A binder for Protein K3 of the Chordopoxvirinae had to suit two kinds of chemistry at once. Tyrosines and aliphatic side chains on the target offered surface to bury, while the acidic and basic groups beside them would need partners if they were shielded from water. The starting design was a helical minibinder of 65 residues.

Target sequence: MLAFCYSLPNAGDVIKGRVYEKDYALYIYLFDYPHFEAILAESVKMHMDRYVEYRDKLVGKTVKVKVIRVDYTKGYIDVNYKRMCRHQ

Starting binder: DEELKELDKEIEEKFKELLKKAEKESPKSKKRNRLLASVITVIKLRREADTPAEYKALIEFLESV

Predicted complex (target, then binder):
């Protein structure tokens, strides 16, 4: 029952987190799933010019992302960007 | 698994070297963009790798860049 100790999102879920950059890729700290490393999947598929634009727009922001894939064995989640959350 | 840990350590060392090579290049140079594309490729493949053969293929890729 080891997986029982952590809640898991499902593919298709829309969830919230904060965007950060590490080593030229964008990741999300997921507020409800802090034990998982979430990557913005599109950030590792785009050309560098588009990546810079994306990074400059999103880093430090709270966003909603769609879960694409969960790898519970390695603790990885792949997500796609959906929208920026209104920030106060 | 001890073999995977040793291979992962080698991958991390070579990945850090790749990052340093990219950082030495001028912004927007073709070489920097190529090196950063390789960085991104390693990030993707490393997250997917499960077997010693896959780890060794990453090392070979890193040695080729």
């Amino acid at each position: 029952m080891l997986a029982f100790c952590y809640s898991l999102p499902n593919a298709g879920d829309v969830i919230k987190g904060r965007v950060y950059e590490k080593d030229y890729a964008l990741y999300i700290y997921l507020f409800d799933y802090p034990h998982f490393e979430a990557i913005l999947a599109e950030s590792v598929k785009m050309h560098m010019d588009r990546y810079v634009e994306y990074r400059d727009k999103l880093v430090g922001k709270t966003v909603k992302v769609k879960v694409i894939r969960v790898d519970y064995t390695k603790g990885y989640i792949d997500v796609n960007y959906k929208r920026m959350c209104r920030h106060q | 698994d001890e073999e995977l840990k040793e291979l992962d350590k080698e991958i991390e060392e070579k990945f850090k070297e790749l990052l340093k090579k990219a950082e030495k290049e001028s912004p927007k140079s073709k070489k920097r963009n190529r090196l950063l594309a390789s960085v991104i490729t390693v990030i993707k493949l490393r997250r997917e790798a499960d077997t010693p053969a896959e780890y060794k293929a990453l090392i070979e890729f890193l040695e080729s860049v």

Every structure and binding outcome here was predicted, with no affinity measurement behind it.

At the outset, the binder's first helix lay against target D23 and Y24. Its second helix ran past target M48, V44 and I39 toward the charged E37, R69 and D78, and the following loop met target K74. Each variant was built on the best design so far, called the template.

The first variant was F15→R/R32→L. Binder F15, in the first helix, had rested on target D23, and R32, in the second, had hydrogen-bonded to target Y24. The predicted effect was negative, and no reliable binding arrangement emerged. Any attraction between the new arginine and the target's aspartate apparently failed to repay the loss of a ring and a hydrogen bond donor.

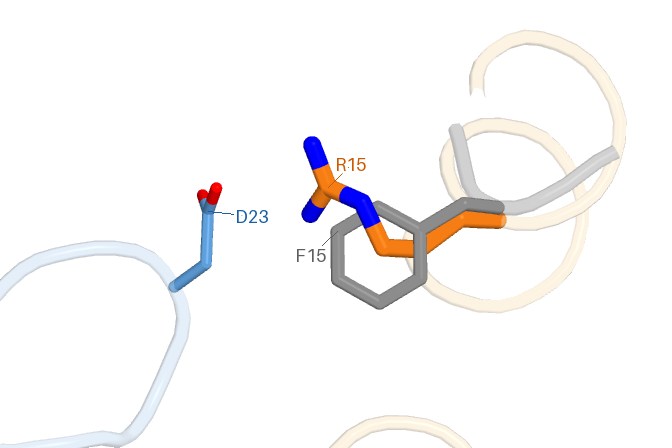
F15→R near target D23, laid onto the template's pose, with the old side chain gray, the new one orange and the target blue. The close-ups each come from a single predicted structure, whose polar contacts are dashed; only those that persist from model to model count as bonds in the text.

V39→A/I40→L/E48→L altered the second helix. Binder V39 had grazed target D23 and Y24, I40 had packed against target V44, and E48 had paired with target R69 while lying near the target's acidic D78. The calculation disfavored this variant and could not place it with confidence, so no single replacement could be blamed.

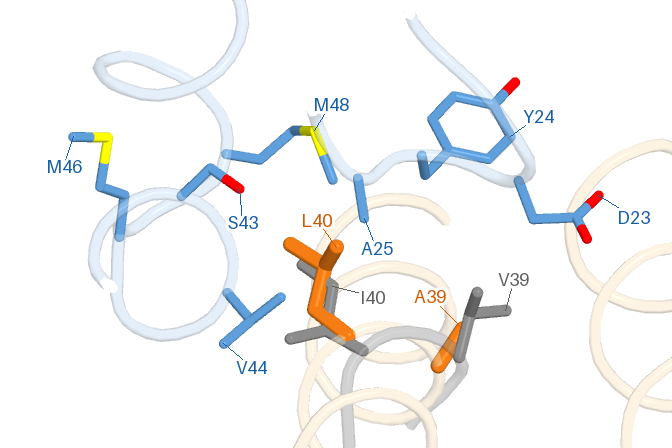
I40→L and V39→A among target D23, Y24, V44 and M48.

In F15→L/I43→L/R47→G, the ring on target D23 was replaced along with two second-helix residues. Binder I43 had made only glancing contacts. R47 had formed salt bridges with target E37 and D78, hydrogen-bonded to the backbone of E37 and I77, and lain against I39 and Y76. This was a much poorer predicted binder, with no dependable pose. Losing the arginine was the likeliest cause, since glycine supplies none of its side-chain interactions and also destabilizes helices.

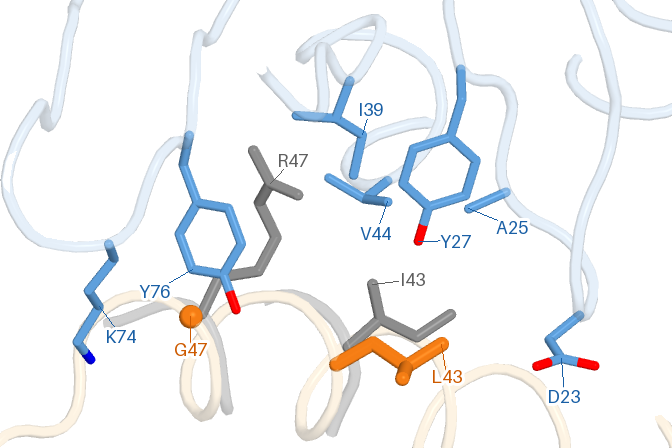
R47→G and I43→L, laid onto the template's pose, near target Y27, I39, K74 and Y76.

E48→R reversed the charge of the binder glutamate that had bridged to target R69 near D78. The variant was predicted to bind more tightly and became the template. The arginine packed against target R69 despite their like charges, and a backbone hydrogen bond to target K74 shifted from binder R47 to R46. Relief of repulsion from target D78 may have outweighed the lost salt bridge.

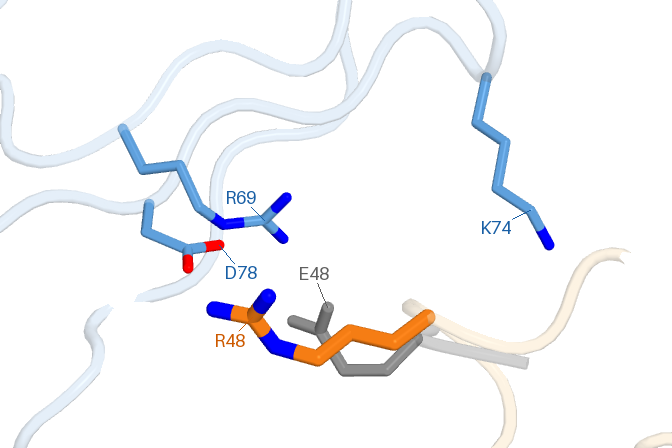
E48→R beside target R69, K74 and D78.

L19→W replaced a first-helix leucine that had nestled against target D23 and Y24. The predicted effect was strongly negative, and the binder's placement became uncertain. The indole was probably too bulky for the space.

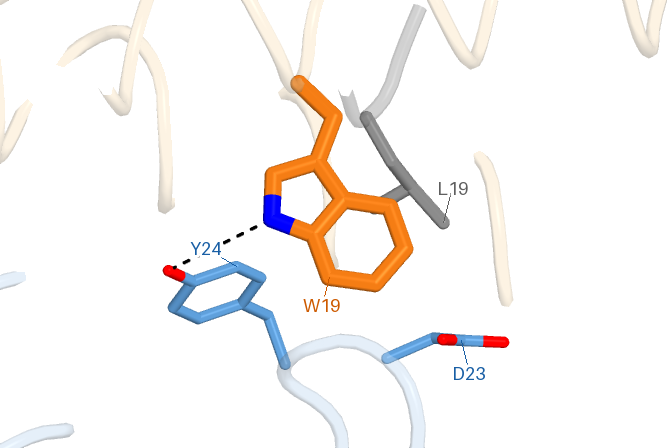
L19→W next to target D23 and Y24.

L19→M/I43→K/R47→M changed the same leucine, the lightly engaged I43, and the arginine that bridged target E37 and D78. It was heavily disfavored by the calculation, which found no convincing complex. Methionine can mimic arginine's hydrocarbon stem but not its charged tip, which again suggested a need for R47, although the other replacements may have contributed.

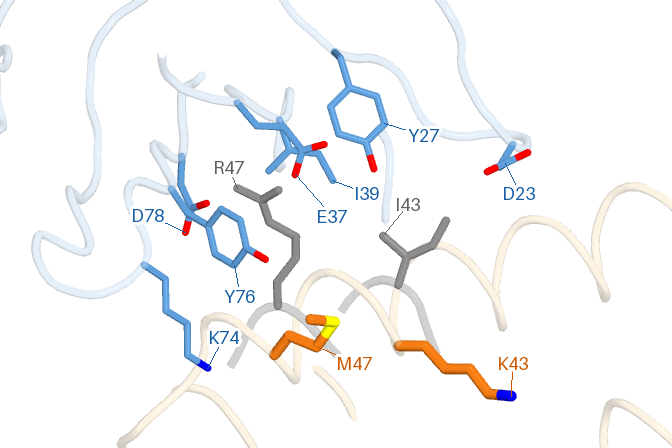
R47→M and I43→K with target Y27, E37, I39, Y76 and D78.

K16→R/A37→K changed one residue in each helix, neither in steady contact with the target. The result was a better predicted binder, and both replacements were kept. Binder R16 formed a salt bridge with target D23, while K37 had no consistent partner in this model. The bridge offered a plausible explanation, but it was not tested alone.

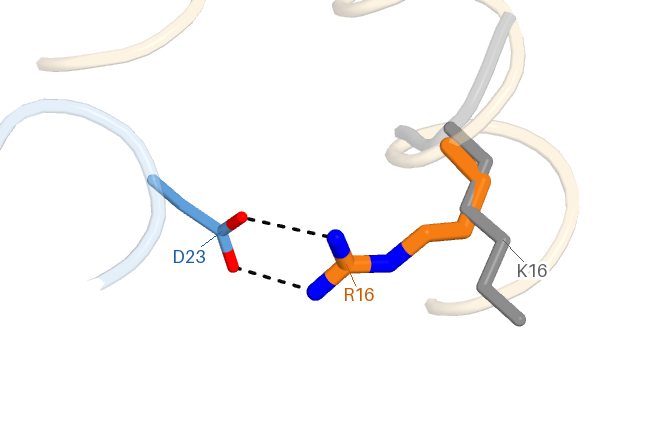
K16→R and target D23.

R16→H/A49→S replaced that bridging arginine and a loop alanine whose backbone had hydrogen-bonded to target K74. The variant was predicted to bind more weakly. Serine preserved the backbone bond, whereas the shorter, mostly neutral histidine lost hold of target D23, which may have accounted for the decline.

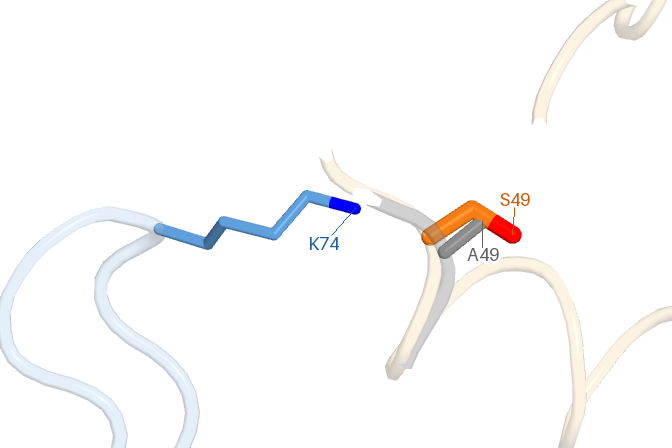
A49→S beside target K74.

L36→I/I40→L/K44→M ran along one face of the second helix. Binder L36 had contacted target Y24 and M48, I40 had met target Y24 and V44, and K44 had also leaned on that valine. The calculation favored the combination, making it the template. I36 kept the same partners, L40 lay against target A25 and V44, and M44 reached target I39 as well as V44. Binder N33 also settled against target M48. Together the replacements probably fitted this nonpolar patch better, with one charge fewer beside it.

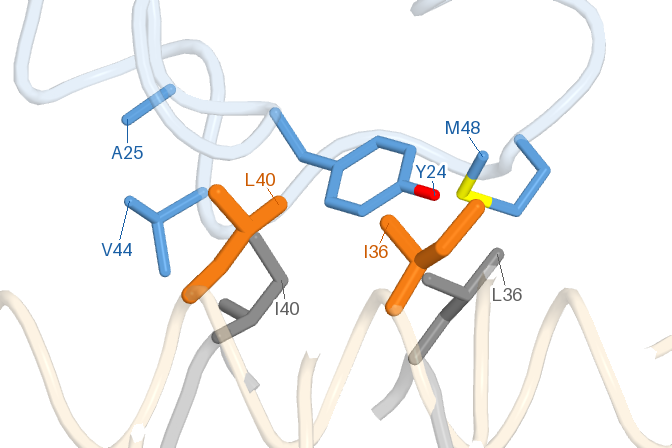
I40→L and L36→I facing target Y24, A25, V44 and M48.

A22→L enlarged a first-helix alanine that had sat against target Y24. Predicted binding was much weaker. Leucine still touched the tyrosine, but the hydrogen bond from binder R32 disappeared, suggesting that the extra bulk disturbed the fit around the ring.

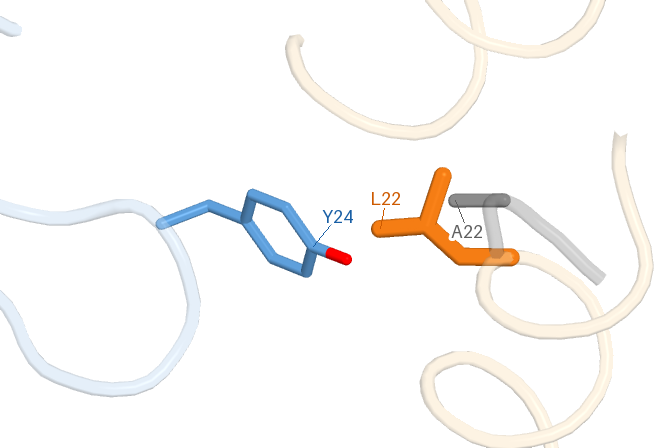
A22→L against target Y24.

R16→K/R48→L removed two binder arginines. R16 had paired with target D23, and R48, lying along target R69, had by now formed a salt bridge with target D78. The predicted effect was about neutral, and the template was retained. K16 made no lasting contact, and L48 only brushed target R69 and K74. Neither bridge therefore seemed essential, and the earlier gain at position 48 may have come mainly from removing an acid.

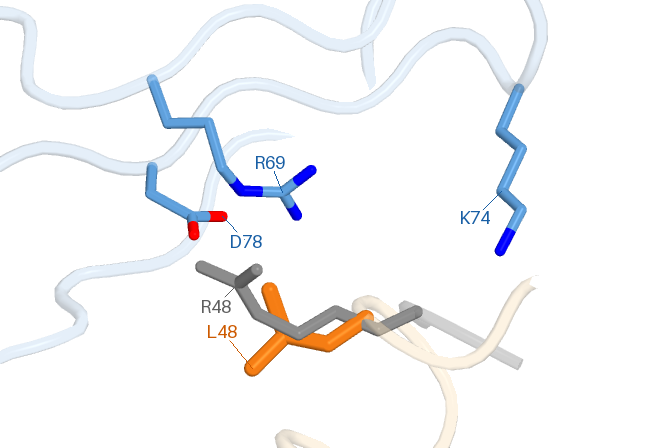
R48→L near target R69, K74 and D78.

F15→N/I36→Y replaced the phenylalanine on target D23 and the isoleucine on target Y24 and M48. This was a far poorer predicted binder. N15 lost contact, Y36 kept both partners, and binder R32 no longer bonded to target Y24. New packing on target A25 and Y51 evidently did not compensate. Either the missing phenyl ring or crowding around target Y24 could have been responsible.

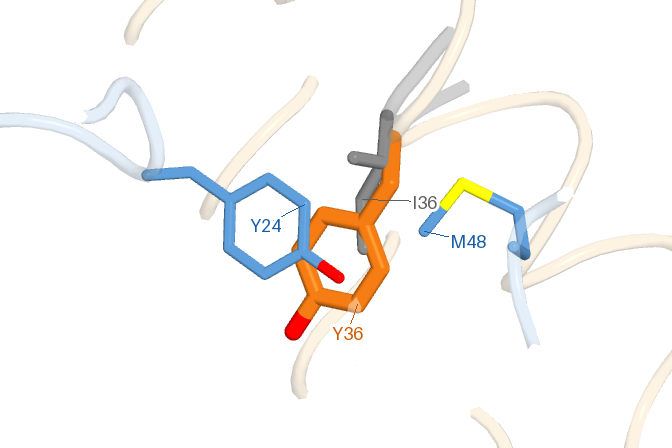
I36→Y with target Y24 and M48.

V39→A, now on its own, trimmed the valine at the edge of target D23 and Y24. It was disfavored by the calculation. Alanine made no steady contact, so even the valine's light touch appeared to have been useful.

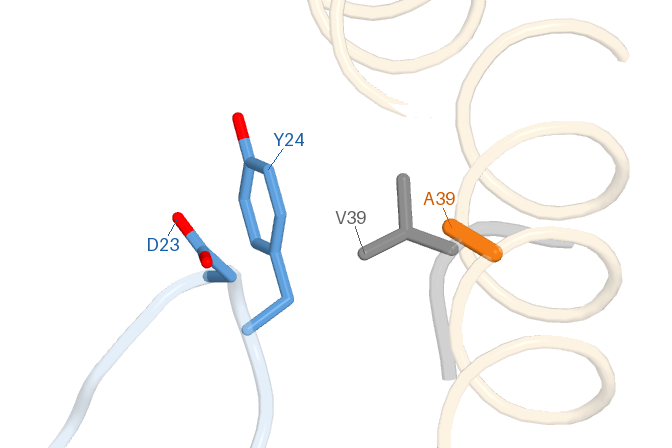
V39→A near target D23 and Y24.

E23→W/V39→K changed that valine and the binder's first-helix E23, which had skimmed target Y24. The variant was predicted to bind far more weakly, and no trustworthy pose was found. Two large side chains may have overfilled the space around the tyrosine.

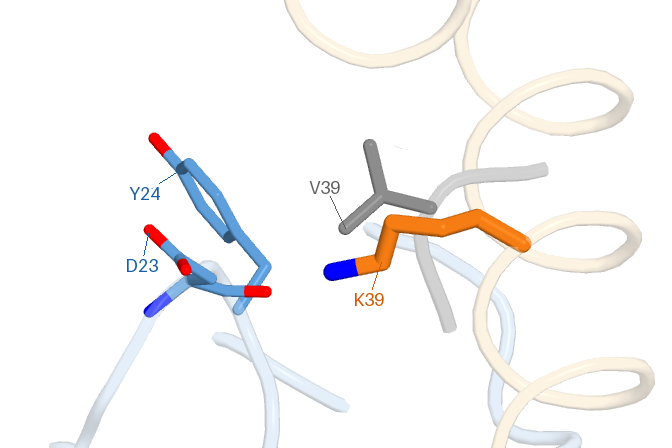
V39→K beside target D23 and Y24.

K37→F/A49→D replaced a lysine that in the current template hydrogen-bonded to the backbone of target V44 and M46, along with the loop alanine bonded to target K74. The predicted effect was sharply negative. F37 made only slight contact with target M48, as did D49 with target K74, and the backbone bonds from binder positions 47 and 49 were gone. The loss of hydrogen bonds at both sites was the probable cost.

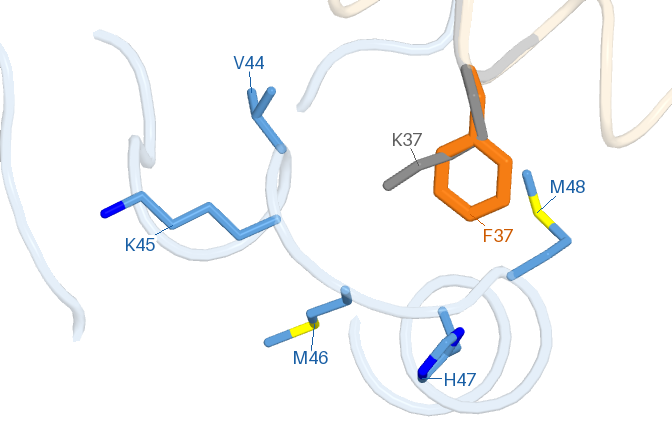
K37→F alongside target V44, M46 and M48.

E23→D/T41→I shortened the glutamate at the fringe of target Y24 and replaced a second-helix threonine that had no regular target contact. The predicted effect was positive, and both replacements were adopted. The binder's new D23 hydrogen-bonded to target Y24 through both backbone and side chain, I41 lightly touched target V44, and binder L40 gained packing against target Y51. The shorter acid may have been better positioned for the tyrosine, though improved nonpolar packing could also have explained the gain.

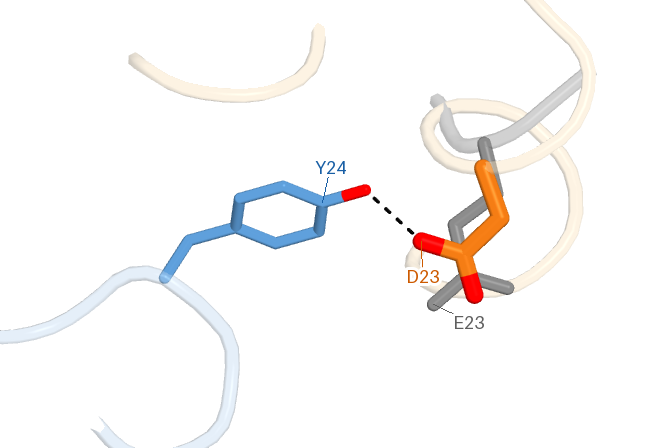
Binder E23→D next to target Y24.

This last variant was the best overall, a far better predicted binder than the start, with a confidently modelled interface. It carried K16→R/E23→D/L36→I/A37→K/I40→L/T41→I/K44→M/E48→R.

Final binder: DEELKELDKEIEEKFRELLKKADKESPKSKKRNRLIKSVLIVIMLRRRADTPAEYKALIEFLESV

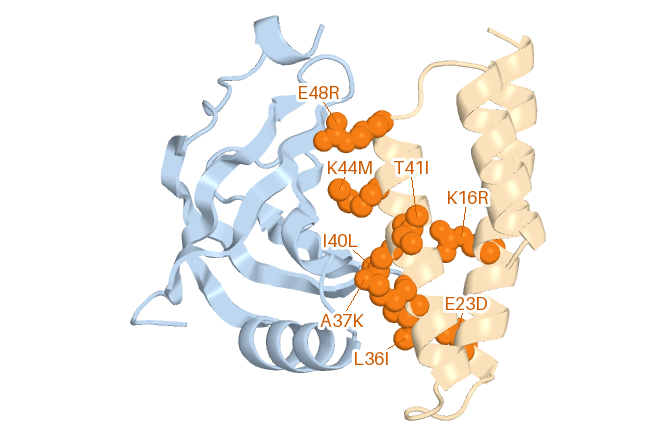
The final complex, with the target pale blue, the binder pale orange and side chains that differ from the start as orange spheres.

Taken together, the predictions favored a binder that matched three parts of the target. Around target D23 and Y24, they favored close packing from binder F15, L19, a small A22, I36 and V39, with hydrogen bonds from binder D23 and R32 and an apparently dispensable salt bridge from R16. Over the target's nonpolar patch at I39 and V44, they favored medium-sized hydrophobic side chains such as binder L40 and M44, with K37 nearby to reach the target backbone. At the charged end, they favored arginine at binder position 47, a nonacidic residue at 48, and a loop in which A49 and D50 engaged target K74. They disfavored variants that added bulk around target Y24, trimmed binder V39, or gave up binder F15, R47 or the hydrogen bonds of K37 and A49, although several of those changes were seen only in combination.